Shaping a minibinder for a LysR family regulator

How can a small helical protein grip a surface where greasy side chains lie among amides, exposed backbone and positive charges? Covering the nonpolar parts is favorable, but each polar group taken out of water needs a new partner. That is the problem posed by this site on the target, a DNA-binding transcriptional regulator of the LysR family. All structures and binding changes here are computed predictions, unconfirmed by measurement.

The target sequence is: MKIDLLTLKLFIRVVDEGTISRAAELENIAAAAVSRRLSELEDKLGLVLLNRTNRGVTPTPAGLELLYRGRAILNSVQAVEHQLGDFGKGQRGSVTLAANPTAITQFLAPLLADFSGKYPNIQLHLEEKNSLSITRELAAGKLDIGIFTQIPYQDDIEVAHFRTDTLIVLVPAGHPLAKRDKVSFRETLSYSHITLTAGTQLNYQLINAARAESANVRIDIETSGYDAMCVLINANMGIGILPEGCVDLYRVPDTARVKLDEEWAERKILIGARRIRDLSASARQVFDFLSENNDSIL

The starting binder, 78 residues long, is: SEAIEELIEQLEEALDEEPLDKELFKRRAQNAKSEEEEYVWRVLYEAYEKAAKRGYSEEEIKRAVKSARNQAIMGLND

Co-folded model of the target and the binder:
């Protein structure tokens, strides 16, 4: 066997850190030993895997292939160790999960509470991240499970449907639009909008949708969160477009919800893993629980 | 935030060109300072290539690239 696991781990660390010195420090191995192991690996394979420059280290095309395949190998070793850990007395299954903020607040919190009650021996580690970061970390093997908004040209991961996230128009109760069953985005442009700060996906979505109508959207108030949006709309300070499930969380009795009749109002939320079949027994339990739970919305 | 706002401005400028410059998309992805910038520029390039291979008109290509941009941005700061 030409590749050993320690040398493979060191190779991946060197590429990830960009220098042999930093990788050696993190792995607690002398830099000269790391360099020797990598050179010996290249000799055994008959390939140059790394470009070494005065600025650091970058992978060659062959190095990129080893990086991708090598991460898959190390992930499989970790999966075996997790599965074997389930046989150990006193050991808990550990599962890493990441989700974007709206998925957590709209859908995940009660499901994870139910899961933890049902499977107390499985430890969940939840992190909040944006959808792009989640897909990247799944592909890199840094996460077991991700809950994220569908995005195009995502990294090589396996996914299933989780939920539909629906944007609605929230208006003050006495507002002209409150009488409507549904409205187009163009019909909202006559009114002052409250939305999230510039740089957020939602803010950009409104501006871009207005441009598609050859129009402008008037945004008089920007907030950092949906809680403030809801409270301000309830106080008759404007209207807003936001996820319906987020509105469910706040007491806003002086508002009405109006369906937004736009294709972009519906967003697919996915559940994913790098490879579902490589999940540990504990991670598979979490994945199956979340994937099968259409009953949680009833 | 400010980096995403600057990215959005650059995207609008690039999508206002007639005809679209797919090599600009590729260069911007290669020179990107963040994973977000690299991703969005790469999506524009890939959407252009896919539409062009299908024989779409310049207007159809532009619509496809704009749609792909909008979907890609859904995953940033969401």
């Amino acid at each position: 066997m030409k590749i050993d696991l320690l040398t493979l781990k060191l190779f991946i660390r060197v590429v990830d850190e960009g220098t042999i010195s930093r990788a050696a420090e993190l792995e607690n191995i002398a830099a000269a030993a790391v360099s020797r192991r990598l050179s010996e690996l290249e000799d055994k394979l008959g390939l140059v895997l790394l470009n070494r420059t005065n600025r650091g280290v970058t992978p060659t095309p062959a190095g990129l292939e080893l990086l991708y395949r090598g991460r898959a190998i190390l992930n499989s070793v970790q999966a075996v160790e997790h599965q074997l850990g389930d046989f150990g007395k006193g050991q808990r299954g550990s599962v890493t999960l990441a989700a974007n903020p709206t998925a957590i607040t709209q859908f995940l919190a009660p499901l994870l509470a139910d899961f933890s009650g049902k499977y107390p021996n499985i430890q969940l580690h939840l992190e909040e991240k944006n959808s792009l970061s989640i897909t990247r970390e799944l592909a890199a093997g840094k996460l077991d499970i991700g809950i994220f908004t569908q995005i195009p040209y995502q990294d090589d991961i396996e996914v299933a449907h989780f939920r539909t996230d629906t944007l609605i128009v929230l208006v003050p109760a006495g507002h002209p639009l409150a009488k409507r069953d549904k409205v187009s985005f163009r019909e909202t442009l006559s009114y002052s909008h409250i939305t999230l700060t510039a740089g957020t996906q939602l803010n950009y979505q409104l501006i871009n949708a207005a441009r598609a109508e050859s129009a402008n959207v008037r945004i008089d108030i920007e907030t950092s969160g949906y809680d403030a949006m809801c409270v301000l709309i309830n106080a008759n300070m404007g209207i807003g477009i936001l996820p319906e499930g987020c509105v469910d969380l706040y007491r806003v009795p002086d508002t009405a919800r109006v369906k937004l009749d736009e294709e972009w109002a519906e967003r697919k939320i996915l559940i994913g893993a790098r490879r579902i079949r490589d999940l540990s027994a504990s991670a598979r339990q979490v994945f199956d629980f979340l994937s099968e739970n259409n009953d949680s919305i009833l | 935030s400010e980096a995403i706002e600057e990215l959005i401005e650059q995207l609008e400028e690039a999508l206002d060109e007639e005809p679209l410059d797919k090599e600009l998309f590729k260069r911007r992805a290669q020179n990107a300072k963040s994973e977000e910038e690299e991703y969005v520029w790469r999506v524009l390039y890939e959407a252009y290539e896919k539409a062009a291979k299908r024989g779409y008109s310049e207007e159809e290509i532009k619509r496809a690239v704009k749609s792909a941009r909008n979907q890609a941005i859904m995953g940033l700061n969401d």

The binder's third helix lies against target Leu132, Arg136 and the loop from Ile151 to Tyr153. Its first helix approaches target Gly199, Tyr204 and Arg211, and its fourth reaches both patches. Every edit is made to the binder, and each design is compared with the parent sequence, meaning the best one up to that point.

Does Gln71Glu leave predicted binding intact? Yes, essentially untouched. In the fourth helix, glutamine rests against target Pro152, and glutamate does the same. The two have nearly the same shape, which suggests that this contact is indifferent to the added negative charge. The edit is not kept.

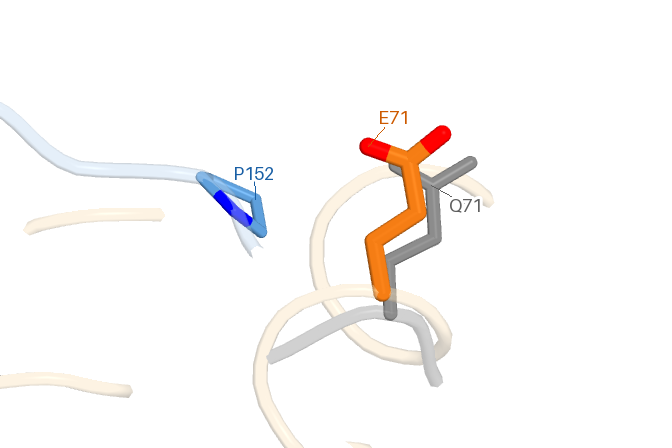
Gln71Glu beside target Pro152, with the old side chain in gray, the new one in orange and target residues in blue. Here and below, any dashes link polar atoms that lie close in one sampled model; the discussion ignores those that don't recur across predictions.

Is modelled binding better after Glu46Gln, or not? Not better; about the same. This third-helix side chain lies against target Tyr153 as either an acid or an amide, so its charge seems dispensable. Binder Ala72 loses touch with target Pro152 at no evident cost. The parent sequence stays.

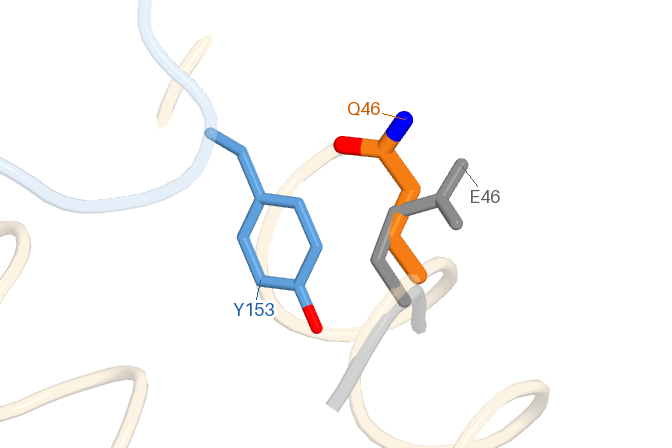
Glu46Gln beside target Tyr153.

Would Asn70Tyr be a gain or a loss for binding to the target? A predicted loss. Asparagine in the fourth helix hydrogen-bonds to target Asn208. Tyrosine gives that up to lean on target Tyr204 and Gln205 and hydrogen-bond to the latter, while binder Ala72 again leaves target Pro152. A compact polar group may suit this spot better than a large ring, even one that finds new partners. The edit is dropped.

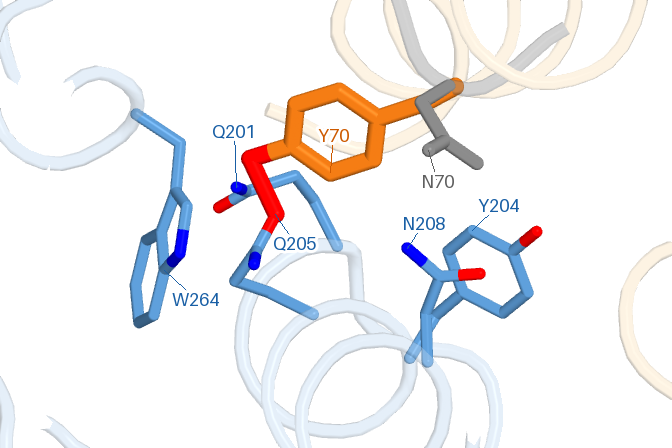
Asn70Tyr among target Gln201, Tyr204, Gln205, Asn208 and Trp264.

Do Ile4Tyr, Glu5Lys, Val43Arg and Gln71Lys together leave binding intact? No, they are predicted to impair it severely. In the parent sequence, Ile4 contacts target Gly199, Glu5 skims the same region, Val43 sits against target Pro152 and Tyr153, and Gln71 meets that proline too. The variant cannot be placed reliably, so its contacts are unknown. A long, charged arginine could disrupt the nonpolar fit of valine, but no single edit can be blamed, and none is kept.

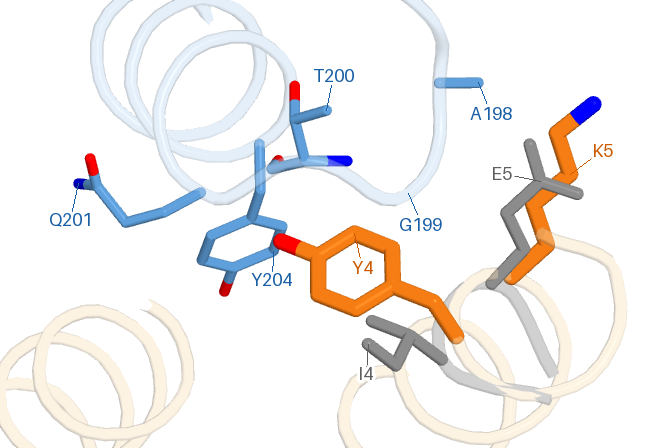
Ile4Tyr and Glu5Lys overlaid on the parent sequence's pose, near target Ala198, Gly199, Thr200, Gln201 and Tyr204.

Is binding better after Glu38Ser, Ala72Met, Ile73Leu and Gly75Asp, or not? Not. It is predicted to be far worse, with no dependable bound arrangement. Beforehand, binder Glu38 forms a salt bridge with target Arg136, Ala72 touches target Pro152, and Ile73 meets target Tyr204. Binder Gly75 hydrogen-bonds, backbone to backbone, with target Ser131 and Leu132. So close an approach may leave no room for aspartate, although the removed salt bridge or altered packing could also be responsible. The parent sequence stands.

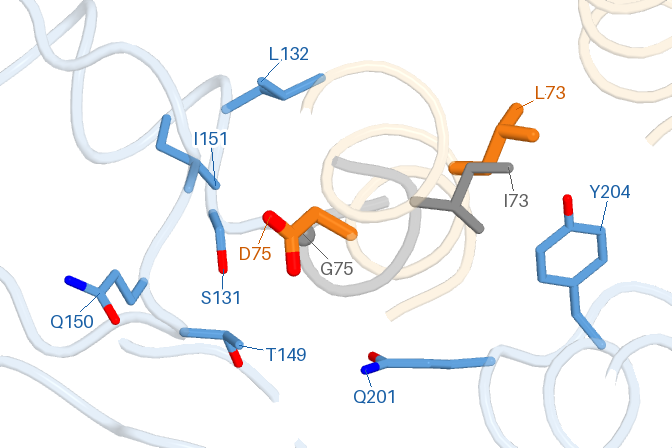
Gly75Asp and Ile73Leu with nearby target residues, including Ser131, Leu132, Ile151 and Tyr204.

Would Tyr39Asn be a gain or a loss for binding? A large predicted loss. From the third helix, tyrosine covers target Leu132 and Ile151 and hydrogen-bonds to the backbone of target Pro152. With asparagine, the binder's position on the target becomes uncertain. The likely reason is that a short amide supplies neither the ring's broad nonpolar face nor its reach. Tyrosine stays.

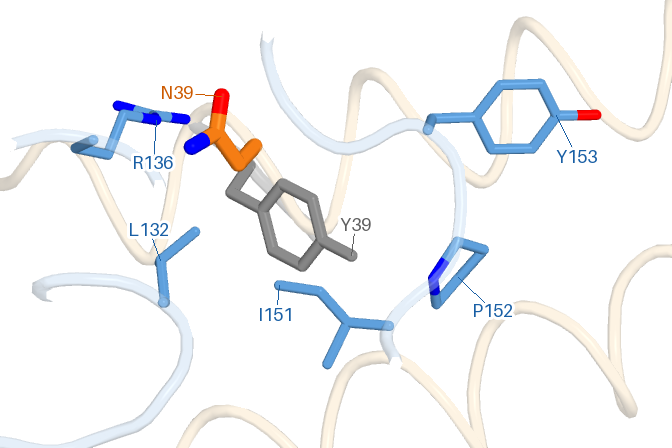
Tyr39Asn overlaid on the parent sequence's pose, with target Leu132, Arg136, Ile151, Pro152 and Tyr153.

Does Glu5Thr leave binding intact? Yes, it is expected to be much the same. Both side chains merely graze target Ala198 and Gly199 from the first helix, so there is probably little to win or lose by shortening this one and removing its charge. The edit is not carried forward.

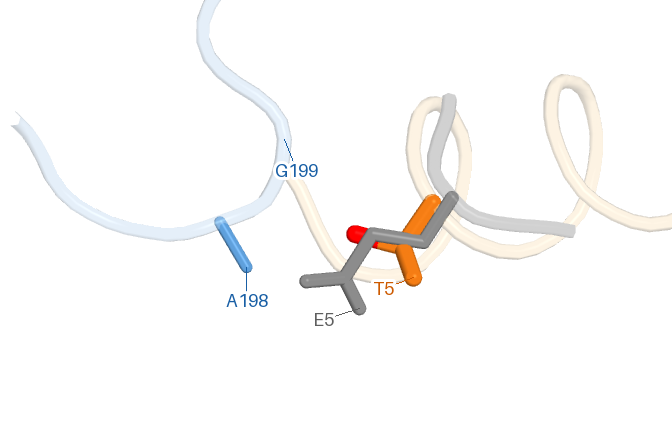
Glu5Thr near target Ala198 and Gly199.

Is computed binding better after Glu12Gln, or not? Not better; effectively unchanged. The first-helix glutamate lies along target Arg211 and forms a salt bridge with it. Glutamine keeps the packing and substitutes a hydrogen bond, apparently an adequate replacement. Elsewhere, the backbone of binder Glu35 gains a hydrogen bond to target Arg136, and binder Ala72 parts from target Pro152. The parent sequence is retained.

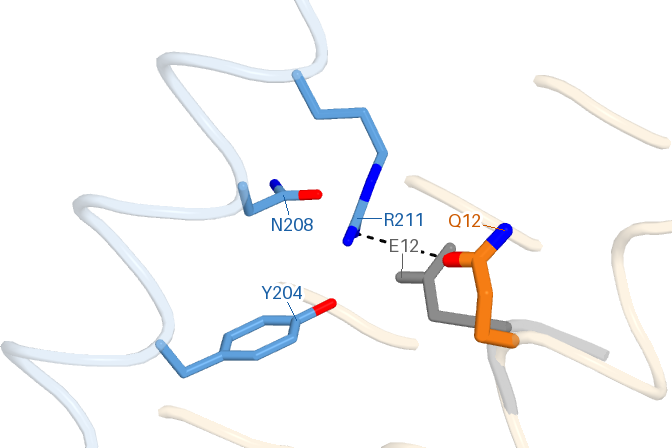
Glu12Gln with target Tyr204, Asn208 and Arg211.

Would Leu76Ile be a gain or a loss for binding to the target? A predicted gain. Near the end of the fourth helix, either isomer rests on target Leu132, but with isoleucine the binder backbone also hydrogen-bonds to target Asn130. Neighboring binder Asn77 shifts its packing from target Thr200 to Gln201 and loses its backbone hydrogen bond to the latter, while binder Ala72 leaves target Pro152. Isoleucine branches closer to the backbone, which may seat the helix end more favorably while preserving the greasy contact. This design becomes the parent sequence.

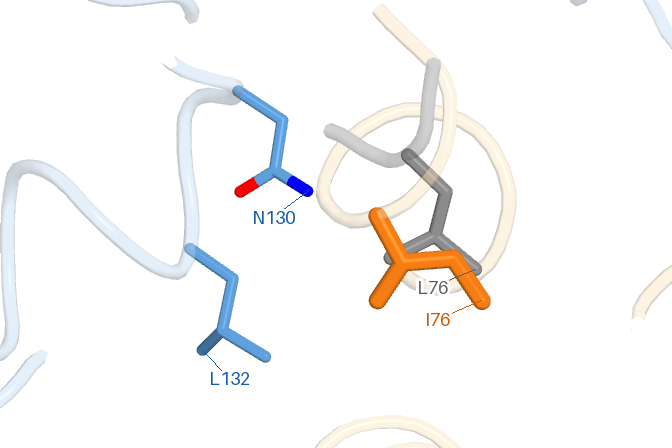
Leu76Ile beside target Asn130 and Leu132.

Does Ser1Leu leave binding intact? No, it impairs modelled binding. Serine at the binder's amino terminus only brushes target Gly199, and leucine finds no lasting partner. The backbones of binder Glu46 and Ala47 actually gain hydrogen bonds to target Tyr153, so the contacts do not explain the decline. The edit is discarded.

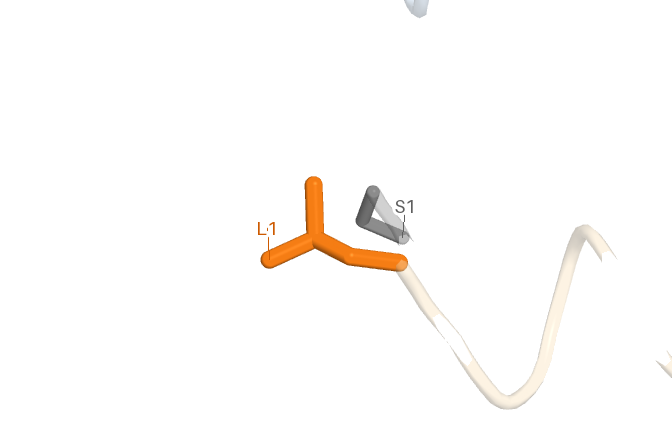
Ser1Leu, with no target residue near enough to be drawn.

Is binding better after Gln30Glu, Ala64Arg, Asn70Asp and Asn77Leu, or not? Better, yes, by prediction. Binder positions 30 and 64, in the second and fourth helices, make no persistent target contact before or after. Binder Asn70 by now hydrogen-bonds to target Tyr204 as well as Asn208, and the similarly sized aspartate preserves those bonds. The clearest change is at binder position 77, where asparagine hydrogen-bonds to the backbone of target Gly199 and touches target Gln201. Leucine gives up that bond and spreads across target Gly199, Thr200, Gln201 and Tyr204.

Nearby, binder Met74 trades contact with target Thr149 for Tyr204 and gains a backbone hydrogen bond to target Gln201. The backbone of binder Glu46 also bonds to target Tyr153, while binder Arg69 loses a hydrogen bond to target Asn208 and binder Glu12 loses its packing against target Arg211. Broader nonpolar coverage by leucine is a plausible source of the gain, but no design isolates it. All four edits enter the parent sequence.

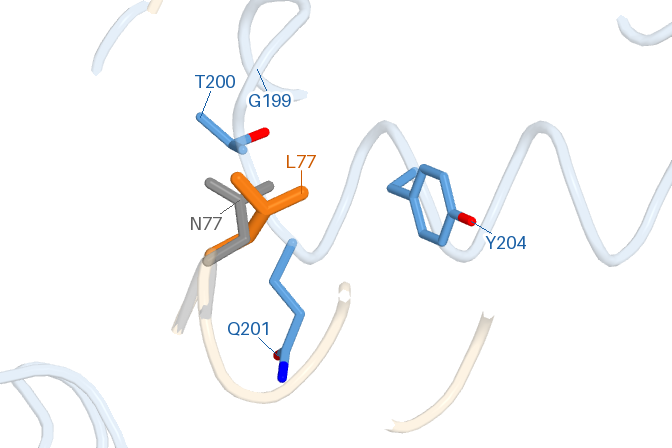
Asn77Leu among target Gly199, Thr200, Gln201 and Tyr204.

Would Met74Tyr be a gain or a loss for predicted binding? Neither one. Both fourth-helix residues nestle against target Gln201, Tyr204 and Gln205, with a backbone hydrogen bond to that Gln201. Tyrosine adds a hydrogen bond to target Asn208, which may only repay the cost of taking its hydroxyl out of water. Methionine stays.

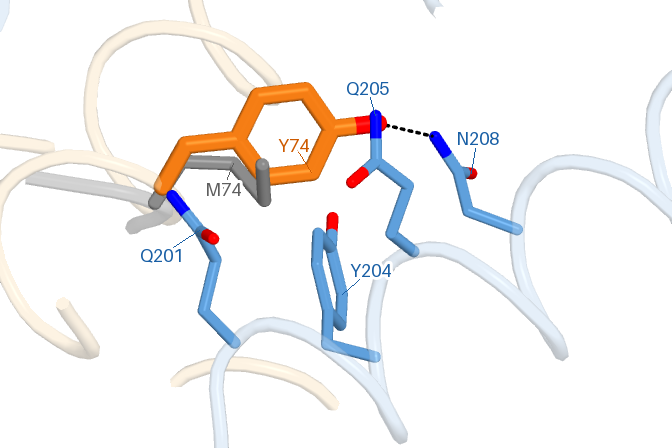
Met74Tyr with target Gln201, Tyr204, Gln205 and Asn208.

Does Arg69Met leave binding intact? Yes, the prediction hardly moves. In the current parent sequence this fourth-helix arginine makes only glancing contact with target Tyr204, and methionine does likewise, suggesting that the charge contributes little. Binder Ala72 regains target Pro152 without apparent benefit. The edit is not adopted.

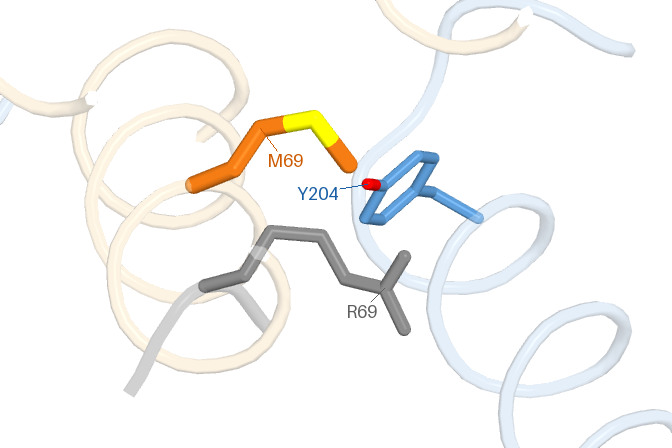
Arg69Met near target Tyr204.

Is binding better after Glu38His, Ala47Gly, Asp70Ala and Met74Leu, or not? Not. It is computed to be worse. Histidine loses the salt bridge to target Arg136, and alanine at binder position 70 replaces hydrogen bonds to target Tyr204 and Asn208 with simple packing against the tyrosine. The new Gly47 keeps the backbone bond to target Tyr153, and the new Leu74 keeps methionine's partners. Elsewhere, binder Asp78 gains a hydrogen bond to target Thr149, and binder Leu77 slips off target Gly199. The lost polar pairings are the likeliest cause, though their effects cannot be separated. None of these edits is kept.

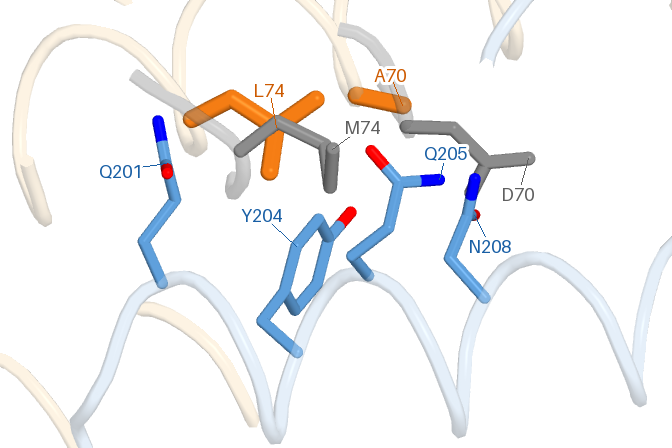
Met74Leu and Asp70Ala with target Gln201, Tyr204, Gln205 and Asn208.

Would Arg42His be a gain or a loss for binding to the target? Neither, as modelled. This third-helix arginine starts out near the like charge of target Arg136, but in the current parent sequence it has no consistent target contact, and neither does histidine. There may be little repulsion to relieve. The parent sequence is unchanged.

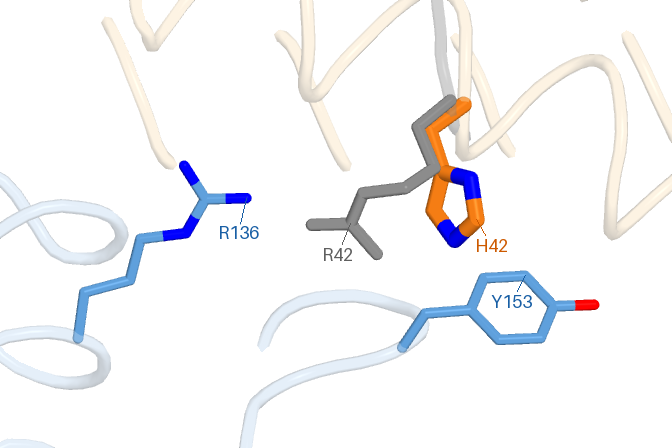
Arg42His near target Arg136 and Tyr153.

The best design overall carries Gln30Glu, Ala64Arg, Asn70Asp, Leu76Ile and Asn77Leu. It is predicted to bind far better than the starting binder, and its interface is modelled with confidence.

Its sequence is: SEAIEELIEQLEEALDEEPLDKELFKRRAENAKSEEEEYVWRVLYEAYEKAAKRGYSEEEIKRRVKSARDQAIMGILD

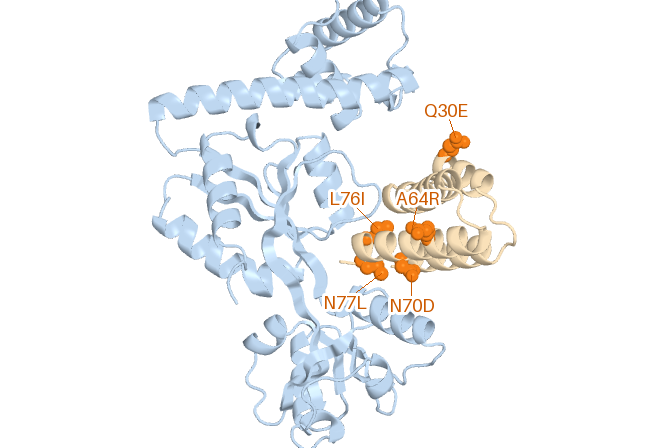
The whole final complex, with the target in pale blue, the binder in pale orange and side chains that differ from the start as orange spheres.

What, then, does this target want from a binder? Around target Leu132 and Ile151 to Tyr153, the predictions favor nonpolar cover combined with hydrogen bonds. Binder Tyr39 provides both, with Val43 packing nearby, and isoleucine is preferred to leucine at binder position 76. Around target Tyr204, the favored design places hydrophobic Ile8, Ile73, Met74 and Leu77, although tyrosine serves equally at 74 and the support for Leu77 comes from a combined edit. Binder position 70 appears to want a short hydrogen-bonding side chain, aspartate or asparagine, facing target Asn208.

On less direct evidence, the predictions also favor keeping binder Gly75 against the target backbone and binder Glu38 opposite target Arg136. Binder Asp78 hydrogen-bonds to target Ser131, but no alternative is tested. The charge changes tried singly at binder positions 5, 12, 42, 46, 69 and 71 make little predicted difference. The changes to avoid are shrinking Tyr39 to a small polar residue, putting a bulky ring at 70 and placing leucine at the amino terminus, with caution also warranted over adding charge at 43 or 75.